Student: What surface does this nanobody cover on its target, a bacterial DUF5615 domain-containing protein?

The target sequence is: MKFWIDAQLPPLLAEWLFAQFNVEAFSLRALGLHDAADAVIFQAAQQQGVVLISKDSDFVELLSRYGPPPQLIWVTCGNVTNRQLQTVFDKTFAESLELLSAGQAMVEIG

The starting nanobody is: EVQLLESGGGEVQPGGSLRLSCAASGFTVSSYYMSWYRQAPGKQREWVSTIFDNGITIFAESVKGRFTISRDNAKNTLYLQMSSLRAEDTAVYYCARINPNIKKPDGGLIDVWGQGTLVTVKP

Computed backbone of the complex, before any changes:
């Protein structure tokens, strides 16, 4: 299962997810795609078979309109430090992976 | 040694066409995400287009419908076909390799840049 992390989230989250959960995760900023429009990213994620991780409700709206794929992890915990964000993911990400593997279109982390 | 070498830049009139080439050595282009970027004088480098390892392509809104990106696996070469060129397309164009299989301490996955090729669209 491969993940793309939206540019509004810290790029370090991708490295941390790999280190903690052994998942392939890439920041859109690290991929050099942070200036691409949300609809372009949504379509690319669909065609690459990746799960999006984002705070941006625009991806929730795209998912509601077009359906999965891609699946989405919607981050709703507001303005937090990188360490606080990692703590939230450390507690919830393993269950999120199970729900996504079971076919959930969207999982909320917050 | 991994290298990217762009060519095909030059001067062109508005509405004209150019094809840029990016010859790759030391790796197989189809195994990576490959991108084109451009940098106009005094501006930040901006993303233009990407071709993924599975052949899917995406484009910046400013070039969609005018540019296409492709690769020739036998020649190990990436291309950017530009048409309907405008003055705002004047820039140095760079190809770049994105390696999603390498973890870098700085978090950047663009691990190879070409030296660039200049495209000038006359006013």
């Amino acid at each position: 299962m491969k993940f793309w992390i939206d540019a509004q989230l810290p790029p370090l989250l991708a490295e941390w997810l790999f280190a903690q959960f052994n998942v392939e995760a890439f920041s859109l900023r690290a991929l050099g795609l942070h200036d691409a429009a949300d609809a372009v990213i949504f379509q690319a994620a669909q065609q690459q078979g990746v799960v999006l991780i984002s705070k941006d409700s625009d991806f929730v709206e795209l998912l509601s309109r077009y359906g999965p794929p891609p699946q989405l992890i919607w981050v709703t915990c507001g303005n937090v430090t990188n360490r606080q964000l990692q703590t939230v993911f450390d507690k919830t990400f393993a269950e999120s992976l199970e729900l996504l593997s079971a076919g959930q279109a969207m999982v909320e982390i917050g | 040694e991994v290298q990217l070498l762009e060519s095909g830049g030059g001067e062109v009139q508005p509405g004209g066409s150019l094809r840029l080439s990016c010859a790759a050595s030391g790796f197989t282009v189809s195994s990576y995400y490959m991108s084109w970027y451009r940098q106009a004088p005094g501006k930040q480098r901006e993303w233009v287009s990407t071709i993924f390892d599975n052949g899917i392509t995406i484009f910046a809104e400013s070039v969609k419908g005018r540019f296409t990106i492709s690769r020739d696996n036998a020649k190990n070469t990436l291309y950017l076909q530009m048409s309907s060129l405008r003055a705002e397309d004047t820039a140095v164009y760079y190809c770049a390799r994105i390696n999603p299989n390498i973890k870098k301490p700085d978090g950047g996955l663009i691990d190879v840049w070409g030296q660039g090729t200049l495209v000038t669209v006359k006013p």

Tutor: It covers the target's strand residues Trp4 and Phe26, a helix and loop stretch from Ala30 to Ala36, and a helical face bearing Val40, Ala44, Gln47 and Gln48. Numbering is sequential along each chain, without an antibody scheme. Every structure and effect here is computed by a model, and none is confirmed by experiment.

Student: In the binder's CDR3, Leu109 rests against the target's Phe26, Ala30 and Leu31, and shares a backbone hydrogen bond with Ala30. What does L109Y do?

Tutor: Predicted binding is far weaker than for the starting design. The mutant has no reliable placement, so I can only infer that the large ring fits this patch poorly.

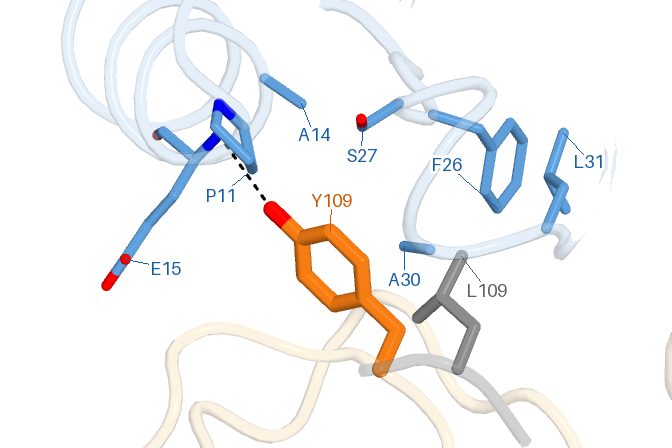
L109Y near the target's Phe26, Ala30 and Leu31, with the old side chain gray, the new one orange and target residues blue. Throughout, dashed lines are the polar contacts of just the one model drawn; the description keeps to bonds found in a majority of the models.

Student: And L109I, which puts an isomer of leucine by the same residues?

Tutor: That is also a large predicted loss, with no dependable pose. Isoleucine is similarly greasy but branches closer to the backbone, which suggests that shape matters here.

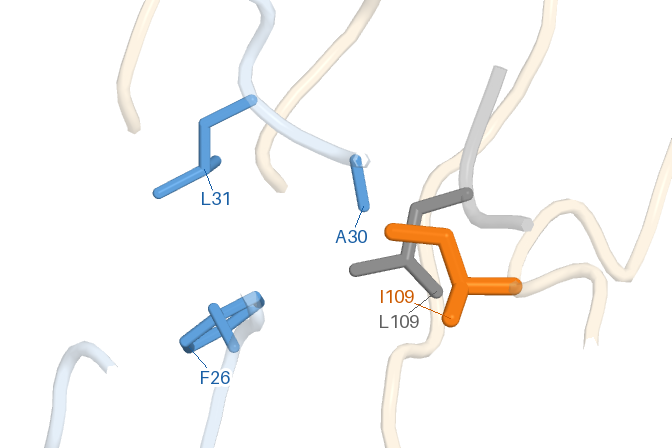
L109I beside the target's Phe26, Ala30 and Leu31.

Student: Tyr33 in CDR1 lies against the target's Leu31. How does Y33W fare?

Tutor: It is much less likely to bind, by the model. Its contacts are uncertain, but the double ring may be too wide, or tyrosine's hydroxyl may be missed.

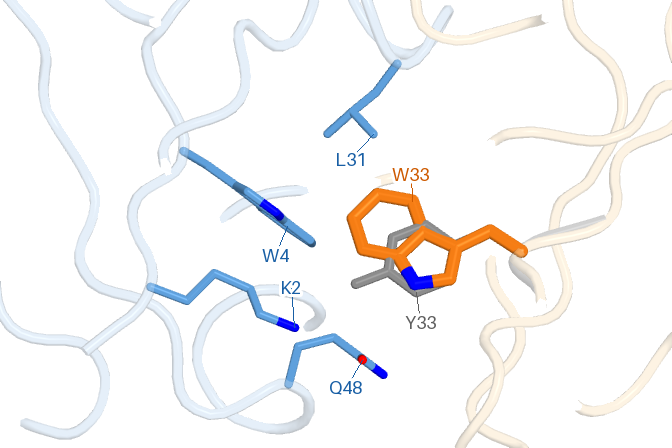
Y33W laid onto the earlier pose, near the target's Trp4, Leu31 and Gln48.

Student: Ile98 in CDR3 also touches the target's Leu31. What about I98F?

Tutor: The modelled interaction gets far weaker, and no clear arrangement emerges. A rigid ring may need more room than this spot offers.

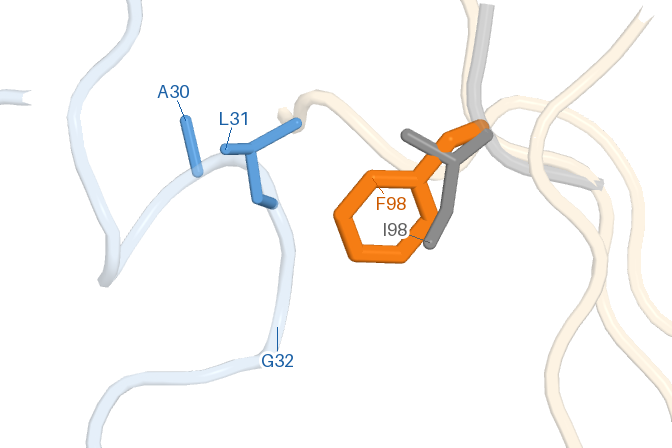
I98F laid onto the earlier pose, by the target's Ala30, Leu31 and Gly32.

Student: L109D puts a charge where leucine meets the target's Phe26, Ala30 and Leu31. What happens?

Tutor: Predicted binding is about unchanged, so the start remains the best design so far. The pose shifts, and Asp109 hydrogen bonds to the side chain and backbone of the target's Ser27 while touching Ala30. The binder's Tyr37 moves its hydrogen bond from the target's Gly32 backbone to that of Ala30, its Trp47 trades the target's Leu33 and Ala36 for Leu31, and its Tyr33 reaches the target's Phe26. These contacts probably offset those given up.

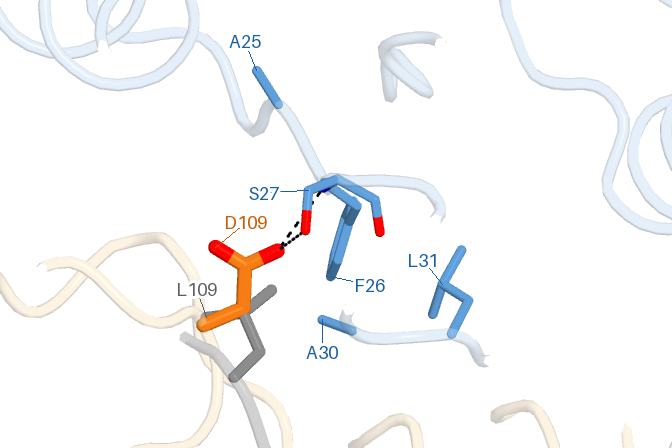
L109D with the target's Phe26, Ser27 and Ala30.

Student: Asn54 in CDR2 hydrogen bonds to the target's Gln48. What comes of N54Y?

Tutor: A large predicted loss, without a trustworthy pose. Tyrosine is probably too long to reproduce the small amide's hydrogen bond.

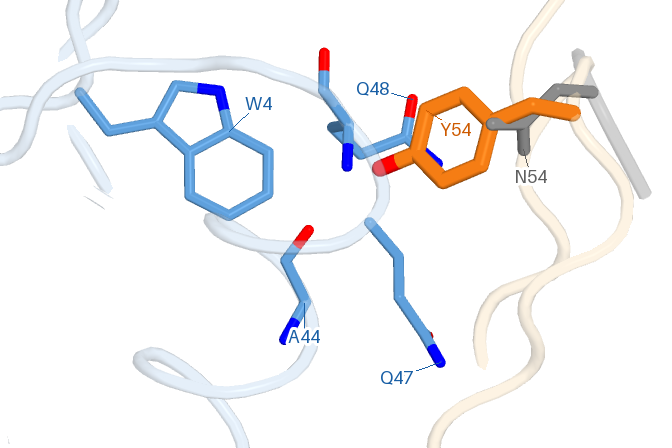
N54Y laid onto the earlier pose, near the target's Gln47 and Gln48.

Student: What if L109W replaces the leucine lying on the target's Phe26, Ala30 and Leu31?

Tutor: Predicted binding is much weaker, and the model cannot place the mutant reliably. As with tyrosine, aromatic bulk seems to suit this position poorly.

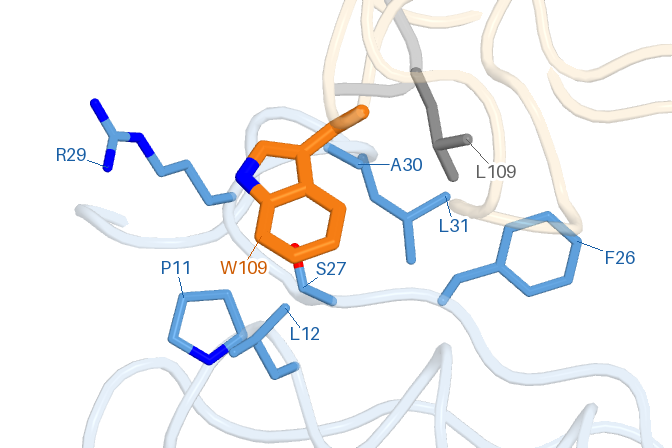
L109W among the target's Phe26, Arg29, Ala30 and Leu31.

Student: Ile58 in CDR2 covers the target's Val40 and Ala44. How does I58A compare?

Tutor: By the model, it is far less likely to bind. Its placement is unclear, but a lone methyl group presumably gives up hydrophobic contact that supports the original pose.

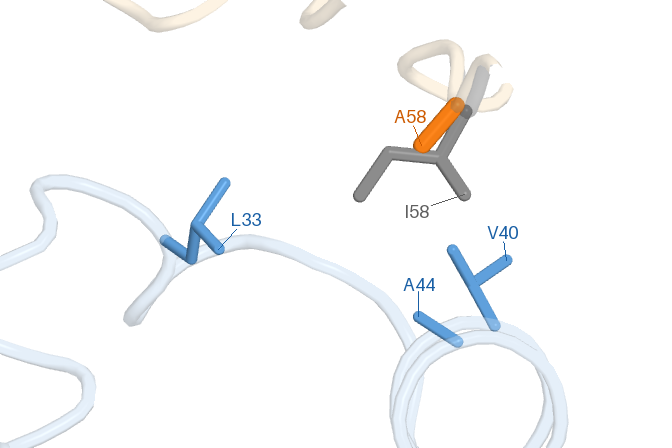
I58A laid onto the earlier pose, facing the target's Leu33, Val40 and Ala44.

Student: Asp106 in CDR3 has no consistent contact with the target. What does D106Y do?

Tutor: The modelled interaction gets much weaker, leaving no settled pose. The contacts don't explain this, though aspartate might help shape the loop.

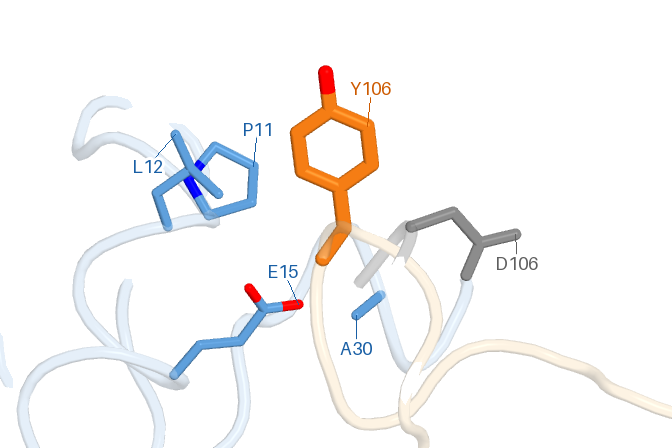
D106Y laid onto the earlier pose, with the target's Pro11, Leu12 and Glu15.

Student: And Y33T, swapping the ring that touches the target's Leu31 for threonine?

Tutor: It brings a large predicted loss, and the pose is uncertain. With tryptophan also disfavored, the position seems to need something of tyrosine's size and shape.

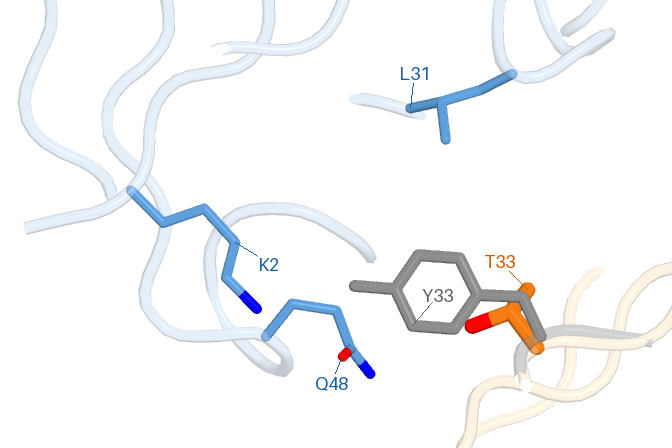
Y33T laid onto the earlier pose, near the target's Lys2, Leu31 and Gln48.

Student: What about I58S, at the isoleucine over the target's Val40 and Ala44?

Tutor: It is about as likely to bind, by the model, and isn't kept. The pose is different, with Ser58 hydrogen bonding to the backbone of the target's Gly103. The tie probably reflects that other arrangement, so it doesn't show that serine can do isoleucine's job.

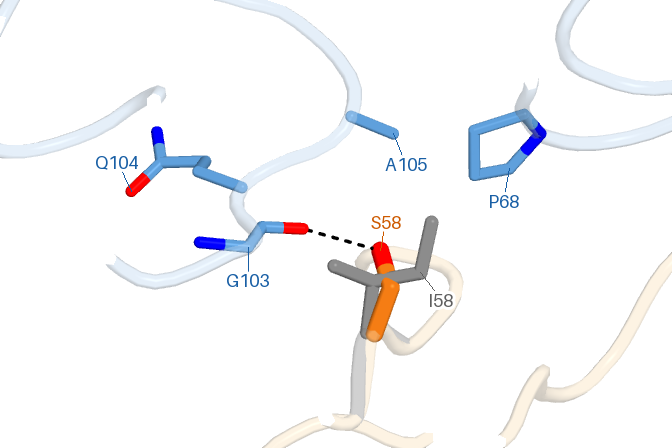
I58S with the old binder laid onto the new pose, near the target's Gly103, Gln104 and Ala105.

Student: Ile56 in CDR2 leans on the target's Gln47. How does I56S turn out?

Tutor: Predicted binding is stronger, making this mutant the best design so far. Ser56 still touches Gln47 and adds a hydrogen bond to the target's Gln48, while the binder's Trp47 gains contact with the target's Val40. A small hydroxyl side chain probably suits these polar glutamines better than a hydrocarbon does.

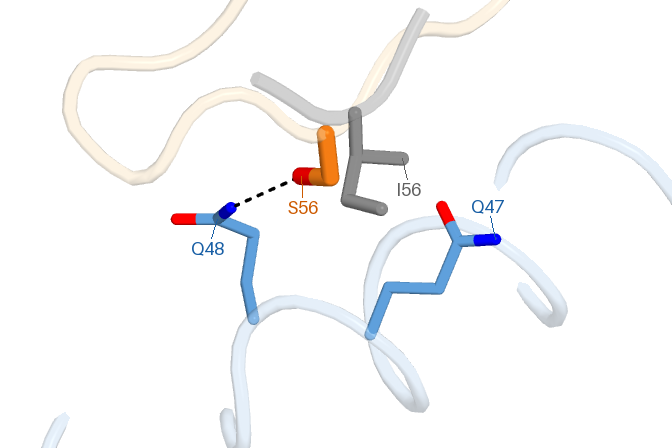
I56S beside the target's Gln47 and Gln48.

Student: With Ser56 carried forward, what does P100L do in CDR3, where proline touches the target's Phe26?

Tutor: It gives a large predicted gain and joins I56S in the best design so far. Leu100 touches the same Phe26, and the binder's Ile98 loses contact with the target's Leu31, so contacts alone don't explain the gain. Leucine may cover the ring more fully, or removing proline may relax the loop.

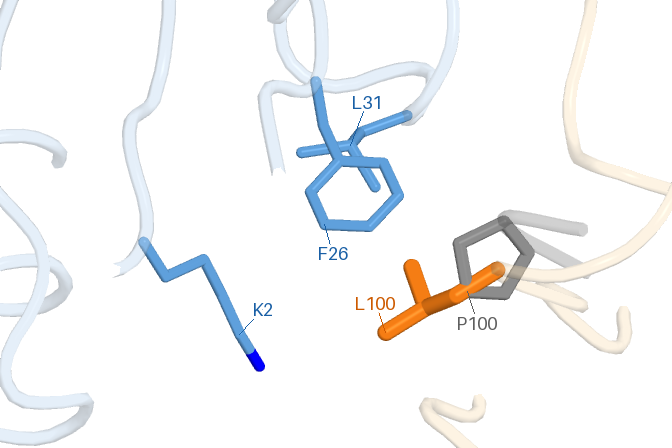
P100L by the target's Lys2, Phe26 and Leu31.

Student: And if L100D replaces that leucine on the target's Phe26?

Tutor: The modelled interaction gets far weaker than in the best design so far, with no reliable pose. Proline and leucine both offer the ring a nonpolar surface, whereas a charge is probably costly to bury there.

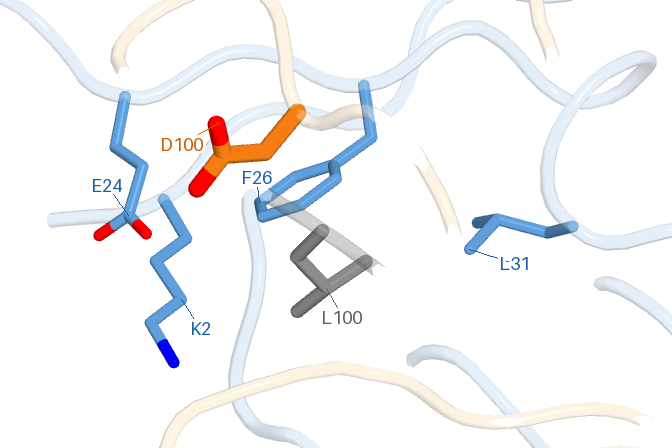
L100D near the target's Lys2, Glu24 and Phe26.

Student: The binder's Asn54 now hydrogen bonds to the target's Gln48 and the backbone of Gln47. What does the mutation N54H do?

Tutor: Predicted binding is weaker, so asparagine stays. His54 makes neither bond and only grazes Gln48, although the binder's Phe52 picks up the target's Leu33. As with tyrosine, a ring seems unable to match the amide's geometry.

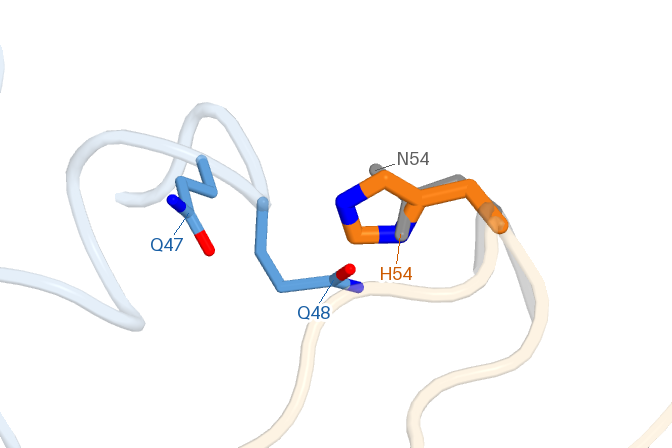
N54H next to the target's Gln47 and Gln48.

Student: Thr57 in CDR2 just brushes the target's Gln43 and Gln47. What about T57L?

Tutor: Predicted binding stays about level, and threonine is retained. Leu57 has the same glancing contacts, probably too slight for the swap to matter.

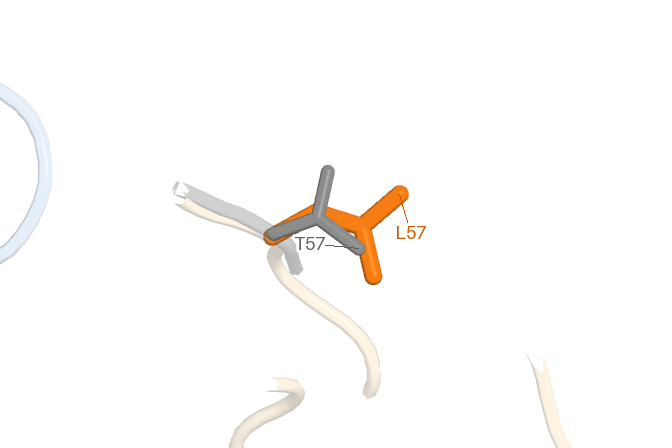
T57L, with no target residue close enough to be drawn.

Student: Which design comes out best overall?

Tutor: The one carrying I56S and P100L, whose predicted binding is far stronger than the start's and whose interface is modelled with confidence.

Its sequence is: EVQLLESGGGEVQPGGSLRLSCAASGFTVSSYYMSWYRQAPGKQREWVSTIFDNGSTIFAESVKGRFTISRDNAKNTLYLQMSSLRAEDTAVYYCARINLNIKKPDGGLIDVWGQGTLVTVKP

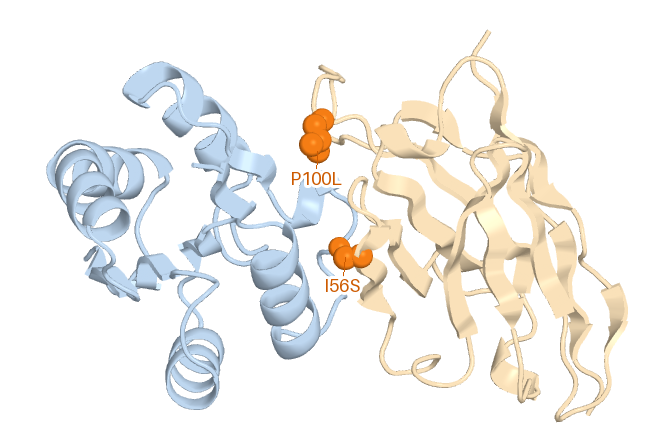
The whole final complex, target pale blue and binder pale orange, with the side chains from I56S and P100L as orange spheres.

Student: So what does this target want from a binder?

Tutor: The predictions favor leucines at binder positions 100 and 109 against the target's Phe26, with Leu109 also covering Ala30 and Leu31. For the target's Gln47 and Gln48, they favor small hydrogen-bonding partners, the binder's Asn54 and Ser56. They also favor the binder's Ile58 over the target's Leu33, Val40 and Ala44, and its Tyr33, which touches the target's Leu31 and, in the final design, hydrogen bonds to Gln48. The binder's Tyr37, Trp47 and Phe52 complete the interface, though no mutant tests them.

On the binder, the predictions argue against rings at 54, 98, 106 and 109, isoleucine at 109, tryptophan or threonine at 33, alanine at 58 and aspartate at 100. Asp109 and Ser58 only draw level, and each comes with a changed pose.